The surface that this nanobody covers on its target, a STAS domain protein from a mine drainage metagenome, is built from helices and their adjoining loops. It mixes exposed hydrophobic side chains with polar and charged ones. All structures and outcomes here are computed predictions, and no binding has been measured.

Target sequence: MDYEIIVDQDSVGTLRCQGRLTLPASGGFATVSDQMKATGCRTWIVDLSGVDFIDSAGMWTLLMMRDVVMQMNGRLTLSGAAGQVAKALRLTRFDDLIGVEP

Starting nanobody: QVQLVESGGGLVQAGGSLRLSCAASGFTLSNSIVAWYRQAPGKEREWVAAINMASGGTRYADSVKGRFTISRDNAKNTVYLQMNSLKPEDTAVYYCNVIRFGPSGTIDDYWGQGTQVTVSA

Folding the sequences together gives this model.
């Protein structure tokens, strides 16, 4: 999984993800988490518009990202999910645990 | 045929314990997220706990942290919810939910029929 972090002038962090969100990206979560913390942002958007596949490990990574942001007394939302990824978010009830923007 | 069968519900006094089971047949629980939900009379269904069947990672709703433990037995294709220090507020029908991720990108959503848990004061 490829990603980038974008911080706007209102201190809103965006994690823009590309490709497949699966188990081989597991070593990347510690790095992503550290980078997110280093920005000081507490409002986060995870942009999934570039993600075309997710599995159980990918869903779990999103949950862990939510946990990190909540520990910083922040808020994390997901955006841009389509196709198989949107179905995964709907069926796992991520709306009840993490805010999801259209 | 795919089936999820919950069991282990019952009547218990406050402070007591119950262990719920969710046994799957017709598919293996690998590469799944298994969750327990509950619904009290007159209330919306709420998420309680979840386990990643591949890694064993667990998550809990704040209302049950420290009292409930979700676990797995891959050999028996079964997930458990150990419920300790039960309160009257835990009274609900408990449902097992399985979200199965197929290798081709298919996603299946399975629900059990539910098992009643009643906690008397």
């Amino acid at each position: 999984m490829d990603y980038e972090i974008i911080v706007d002038q209102d201190s809103v962090g965006t994690l823009r993800c590309q490709g497949r969100l699966t188990l081989p990206a597991s070593g990347g979560f510690a790095t992503v988490s550290d980078q997110m913390k280093a920005t000081g942002c507490r409002t986060w958007i995870v942009d999934l518009s570039g993600v075309d596949f997710i599995d159980s490990a990918g869903m779990w990574t999103l949950l862990m990202m939510r946990d990190v942001v909540m520990q910083m007394n922040g808020r994390l939302t997901l955006s841009g999910a389509a196709g198989q990824v949107a179905k995964a978010l709907r069926l796992t009830r991520f709306d009840d645990l993490i805010g999801v923007e259209p | 045929q795919v089936q999820l069968v919950e069991s282990g519900g019952g009547l218990v006094q406050a402070g007591g314990s119950l262990r719920l089971s969710c046994a799957a047949s017709g598919f293996t629980l690998s590469n799944s997220i298994v969750a327990w939900y509950r619904q009290a009379p007159g209330k919306e269904r709420e998420w309680v706990a979840a386990i990643n069947m591949a890694s064993g990672g667990t998550r809990y709703a704040d209302s049950v942290k420290g009292r409930f433990t979700i676990s797995r037995d891959n050999a028996k294709n079964t997930v458990y919810l150990q419920m300790n220090s039960l309160k009257p507020e835990d009274t609900a029908v408990y449902y097992c939910n399985v979200i199965r991720f197929g290798p081709s990108g298919t996603i299946d959503d399975y629900w059990g029929q539910g098992t009643q848990v009643t906690v008397s004061a």

Numbering runs sequentially along each chain, not by an antibody scheme. At the start, the binder's CDR3 sets Phe101 against target Ile54, Asp55, Ser56, Met59 and Ala88, while its Ile99, Ile107 and Asp109 gather around target Leu91. CDR1 and CDR2 cover target Ser56 and Trp60. Each trial mutates the best binder so far, called the reference.

Trial 1 changes Ser32 to Lys in CDR1 and is predicted to impair binding. Either residue only grazes target Ser56, but binder Asn31 and Asn52 lose their hydrogen bonds to that serine, and binder Ile33 leaves target Met59. The cost appears to be indirect.

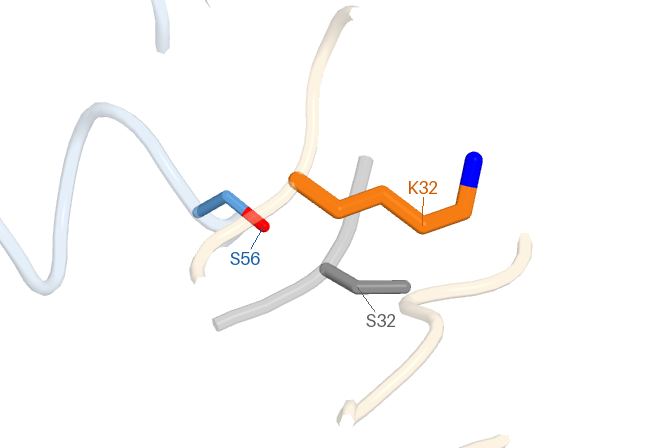
Ser32 to Lys beside target Ser56, with the old side chain gray, the new one orange and target residues blue. Each close-up shows one of several predicted models, with close polar atoms joined by dashes; the text counts only contacts that most of the models share.

In trial 2, Ala54 to Asp in CDR2 outperforms the starting design in silico and becomes the reference. Both side chains merely brush target Ser56, and binder Ile107 loses a backbone hydrogen bond to target Lys87, so the contacts do not explain the gain.

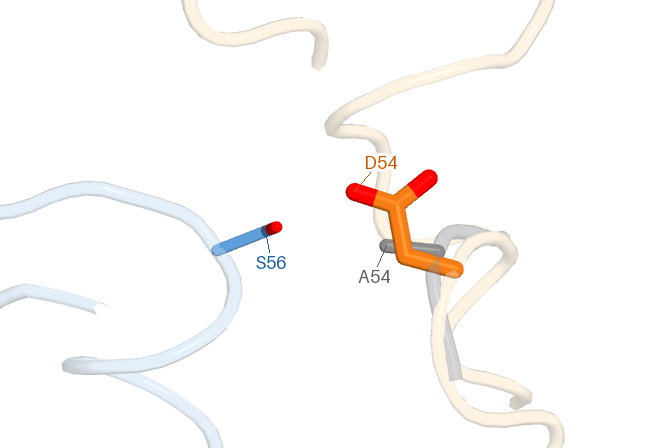
Ala54 to Asp beside target Ser56.

Trial 3 pairs Ser32 to Leu with Ile99 to Phe in CDR3, and the variant is expected to be a far weaker binder. It cannot be placed reliably on the target. Ile99 rests on target Leu91 and Thr92, where a ring may be too bulky, but either mutation could be responsible.

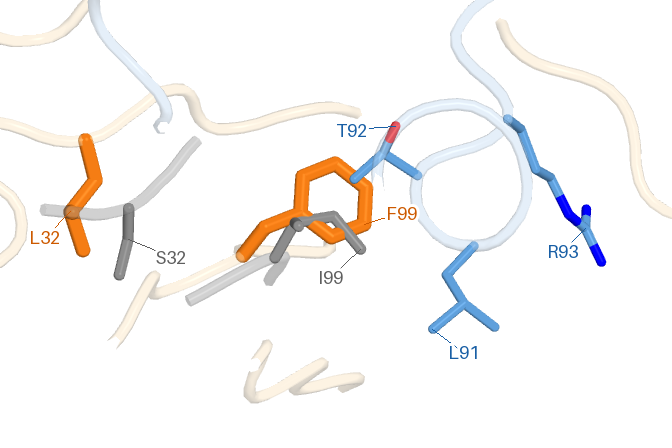
Ile99 to Phe and Ser32 to Leu, with target Leu91, Thr92 and Arg93.

Trial 4, Arg59 to Leu in CDR2 with Asp109 to Glu in CDR3, is computed to be favorable, and both mutations are kept. Arg59 forms a salt bridge with target Asp67 but sits near the like charge of target Arg66. Leucine removes both interactions and lies against target Trp60, Leu63, Asp67 and Ile98. Glu109, one carbon longer than aspartate, still touches target Leu91 and adds a salt bridge to target Arg93. Either change could account for the gain.

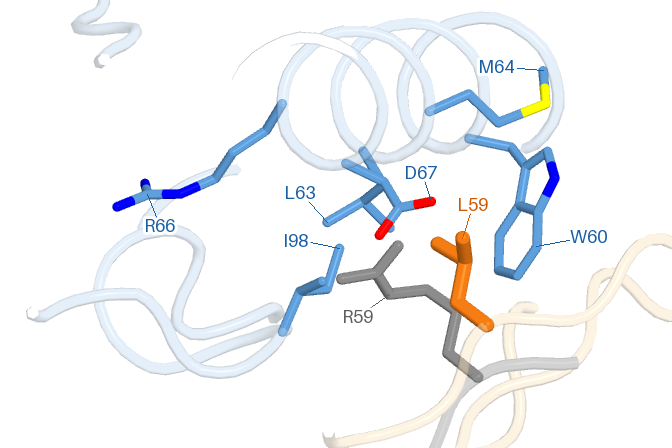
Arg59 to Leu among target Trp60, Leu63, Arg66, Asp67 and Ile98.

In trial 5, Gly57 to Tyr in CDR2 is expected to hurt. Tyrosine packs against target Trp60, which glycine hardly reaches, so the contacts alone do not explain the setback. More contact is not automatically better.

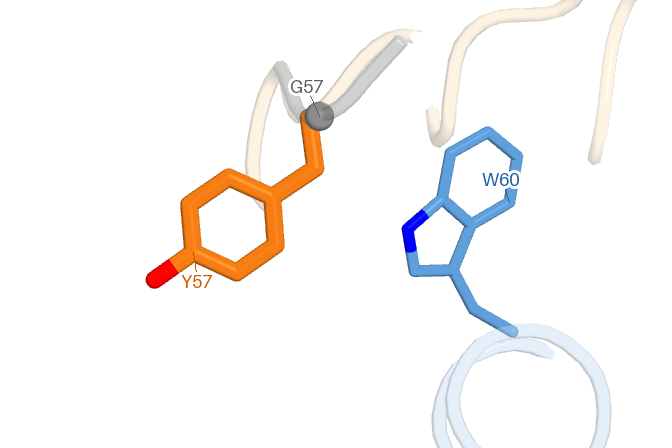
Gly57 to Tyr beside target Trp60.

Trial 6 combines Asp54 to Glu with Ile107 to Trp and underperforms badly in silico, leaving no dependable model of the complex. Ile107 fits among target Gln84, Lys87, Ala88 and Leu91, whereas Asp54 is peripheral. Crowding by tryptophan is plausible, though not tested alone.

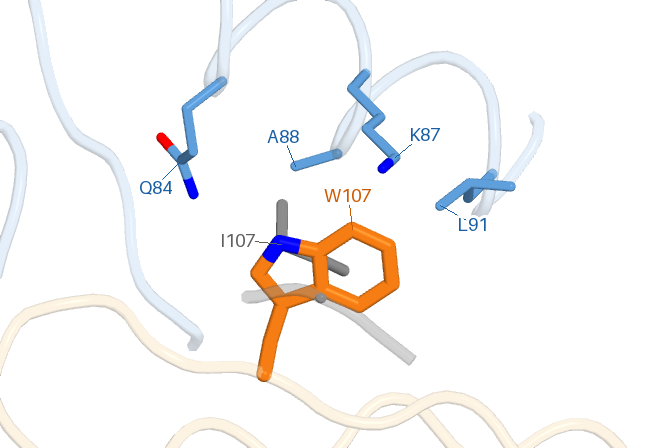
Ile107 to Trp among target Gln84, Lys87, Ala88 and Leu91.

Trial 7 brings Asn52 to Phe in CDR2 and Ile99 to Val, which together are predicted to improve binding and enter the reference. Asn52 touches only target Trp60, while phenylalanine spans target Met59, Trp60 and Leu63, a hydrophobic patch suited to an aromatic ring. Val99 retains target Leu91 and Thr92. Elsewhere, binder Asp54 gains a hydrogen bond to target Ser56, and binder Trp47 and Ser55 meet target Val100 and Trp60, respectively. The ring is a plausible source of the gain, but valine may contribute.

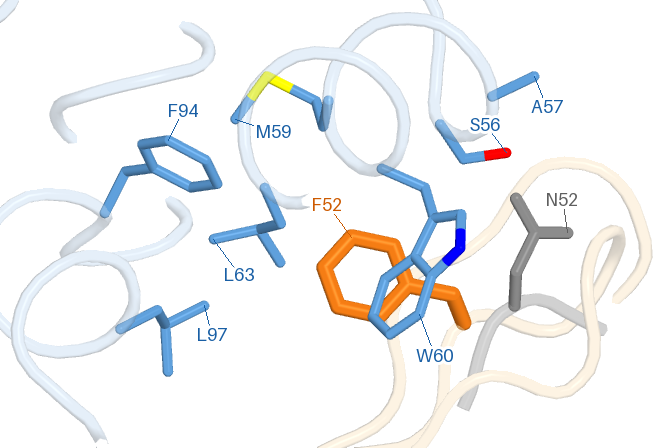
Asn52 to Phe near target Met59, Trp60 and Leu63.

In trial 8, Phe101 to His with Ile107 to Ser is computed to be strongly unfavorable. No trustworthy bound arrangement emerges. Both mutations make well-packed CDR3 side chains smaller and more polar, probably eroding the hydrophobic contact around target Ala88.

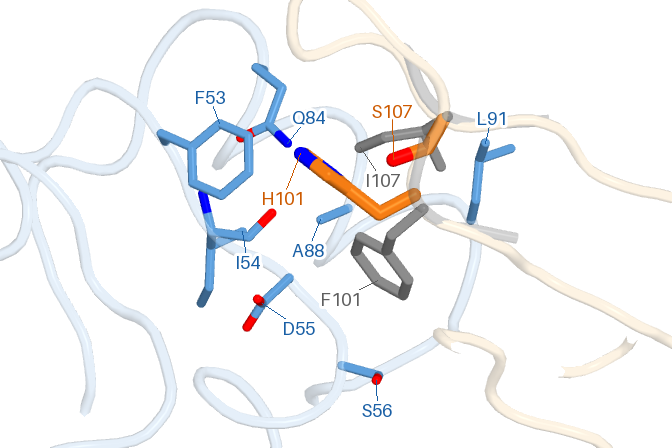
Phe101 to His and Ile107 to Ser, laid onto the earlier design's pose, near target Ile54, Ala88 and Leu91.

Trial 9 joins Gly57 to Tyr with Ile107 to Val and performs about like the reference in silico, so neither is kept. Tyr57 now lies against target Trp60 and Leu63 and hydrogen bonds to target Asp67. Val107 gives up packing against target Lys87 but keeps the backbone hydrogen bond, and binder Asp54 loses its bond to target Ser56. Gains and losses may cancel.

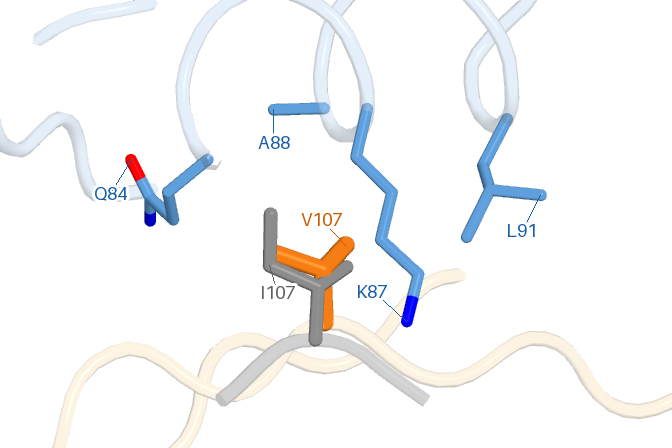
Ile107 to Val among target Gln84, Lys87, Ala88 and Leu91.

In trial 10, Asn31 to Lys in CDR1 and Gly105 to Thr in CDR3 leave predicted binding about the same, and the reference stands. Binder position 31 still only skims target Ser56, while position 105 trades a backbone hydrogen bond to target Gln84 for packing against it.

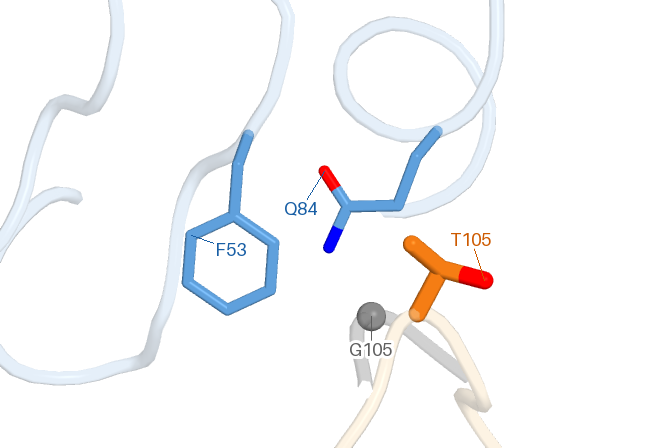
Gly105 to Thr near target Phe53 and Gln84.

Trial 11, Ser104 to Asp with Ile107 to Val, both in CDR3, is computed to be roughly neutral and is not adopted. Position 104 loses a faint contact with target Phe53, and Val107 again holds target Gln84, Ala88 and Leu91. A slightly smaller branched side chain seems acceptable there.

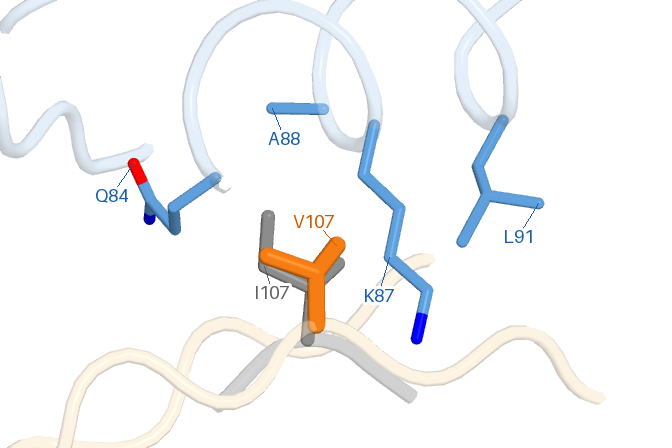
Ile107 to Val beside target Gln84, Lys87, Ala88 and Leu91.

In trial 12, Phe52 to Val and Ile107 to Tyr are predicted to impair binding severely. Val52 touches target Ser56 and Trp60 but misses target Met59 and Leu63. Tyr107 hydrogen bonds to the target backbone at Ile54 and Gln84, yet loses target Lys87 and Leu91. The new polar contacts apparently cannot replace the packing lost at the two sites.

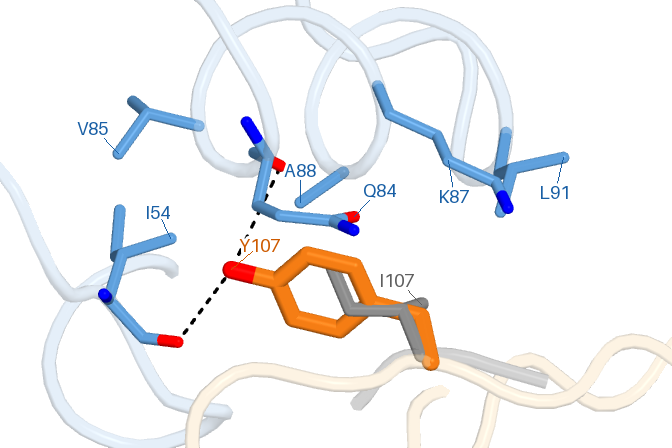
Ile107 to Tyr among target Ile54, Gln84, Lys87, Ala88 and Leu91.

Trial 13 makes Phe52 to Ala and Ser55 to Val in CDR2, giving what is expected to be a weaker binder. Alanine reaches only target Trp60, and Val55 has less contact with that ring than serine does. Binder Ile33 and Ala50 now meet the ring, seemingly too little to offset the loss of packing against target Met59 and Leu63.

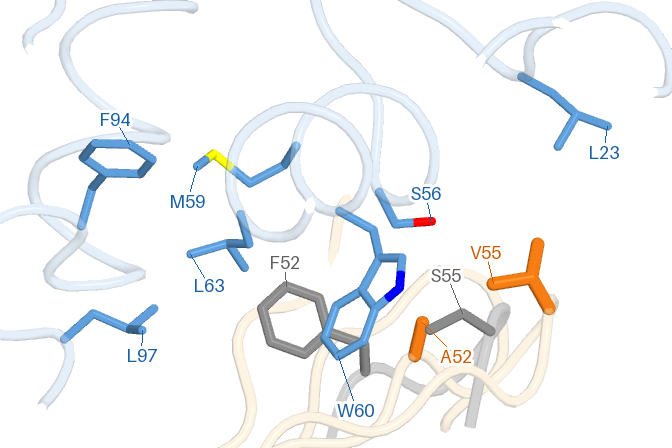
Phe52 to Ala and Ser55 to Val, with target Met59, Trp60 and Leu63.

In trial 14, Phe101 to Gln with Gly105 to Val is expected to hurt greatly, and the binder's placement becomes uncertain. Glutamine removes the ring that covers target Met59 and Ala88, while valine may strain the loop where glycine's backbone bonds to target Gln84. Their effects cannot be separated.

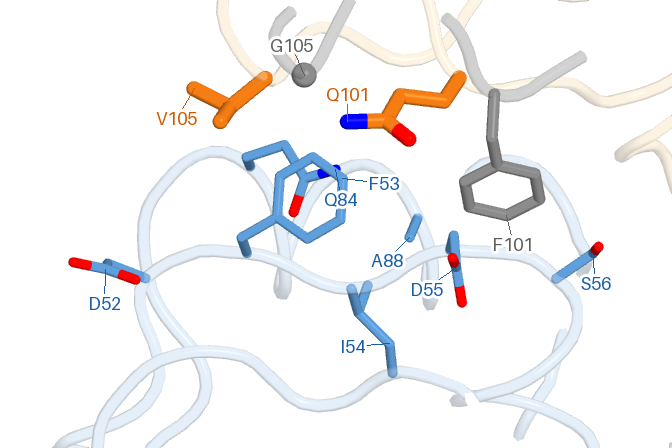
Phe101 to Gln and Gly105 to Val, laid onto the earlier design's pose, near target Ile54, Gln84 and Ala88.

Trial 15, Leu59 to Ile with Glu109 to Phe, underperforms by a wide margin in silico. Leu59 now rests on target Leu97, and isoleucine keeps that contact while adding target Trp60. Phe109 retains target Leu91 but forfeits the salt bridge to target Arg93. Hydrogen bonds from binder Lys65 and Ile107 to the target also disappear, suggesting a wider disturbance.

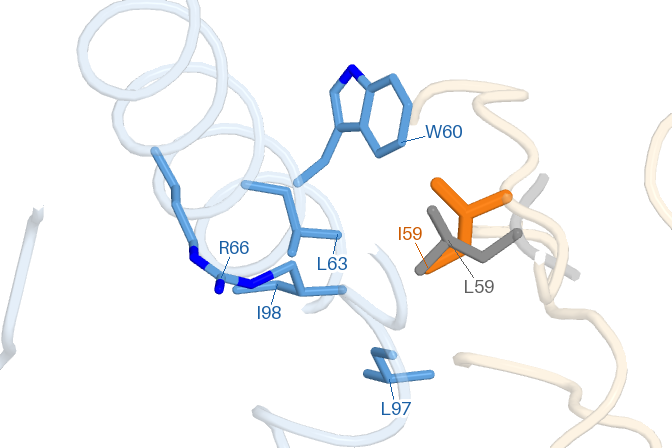
Leu59 to Ile near target Trp60, Leu63 and Leu97.

In trial 16, Glu109 to Met is expected neither to help nor to hurt, so glutamate stays. Methionine keeps target Leu91 without the salt bridge, while binder Asn31 regains hydrogen bonds to target Ser56. The bridge therefore looks dispensable, and its loss alone is unlikely to explain trial 15.

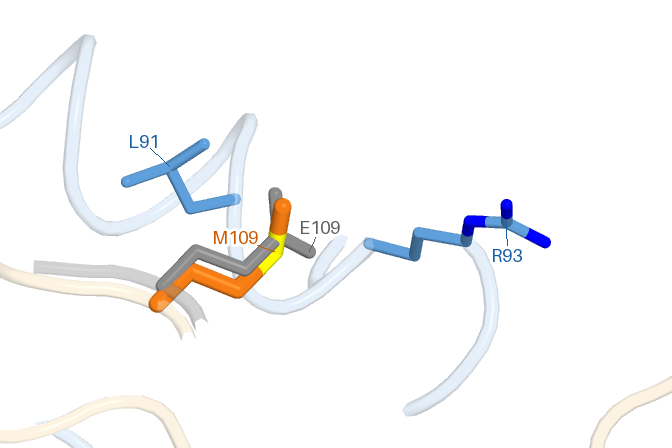
Glu109 to Met beside target Leu91 and Arg93.

Trial 17 tests Leu59 to Ile alone, with little change in predicted binding and no change of reference. Isoleucine holds target Leu97 and adds target Val100. By inference, the damage in trial 15 comes from Phe109, alone or combined with Ile59.

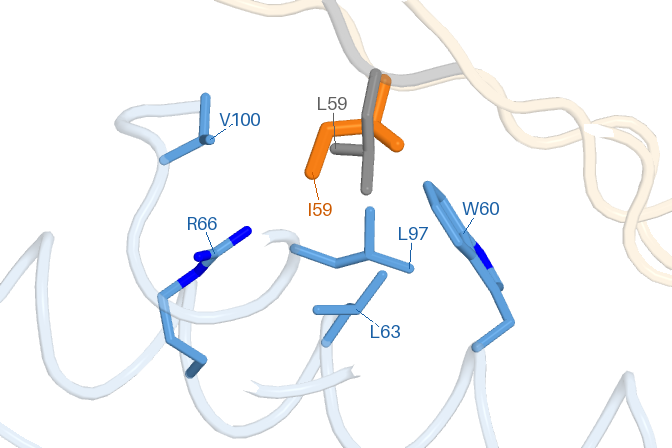
Leu59 to Ile near target Trp60, Leu97 and Val100.

The best design overall is the reference from trial 7, carrying Asn52 to Phe, Ala54 to Asp, Arg59 to Leu, Ile99 to Val and Asp109 to Glu. It far outperforms the start in silico, and its interface is predicted with confidence.

Final nanobody: QVQLVESGGGLVQAGGSLRLSCAASGFTLSNSIVAWYRQAPGKEREWVAAIFMDSGGTLYADSVKGRFTISRDNAKNTVYLQMNSLKPEDTAVYYCNVVRFGPSGTIDEYWGQGTQVTVSA

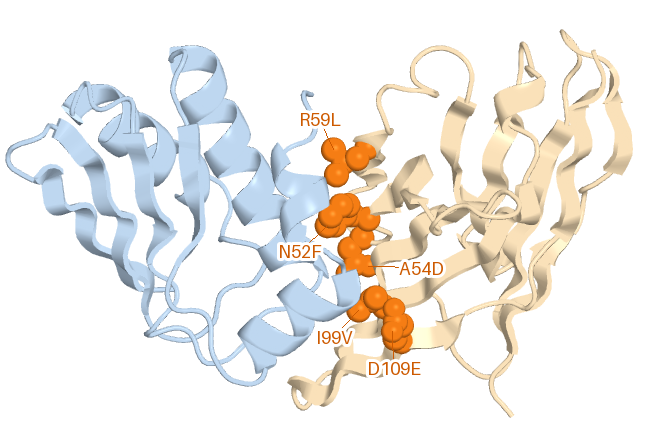
The whole final complex, with the target pale blue, the binder pale orange and side chains that differ from the start as orange spheres.

For this target, the predictions favor hydrophobic side chains of fitting size. The binder's interface rests on an aromatic Phe52 against target Met59, Trp60 and Leu63, on Phe101 between target Ile54 and Ala88, and on isoleucine or valine at 107 against target Ala88 and Leu91. In supporting binder positions, they favor leucine or isoleucine at 59, a compact branched residue at 99, a flexible glutamate or methionine at 109, and aspartate at 54.

They disfavor lysine at binder position 32 and show no benefit from tyrosine at 57. They also disfavor designs that shrink 52, make 101 or 107 polar, or put aromatic rings at 99, 107 or 109, although these warnings all rest on paired mutations.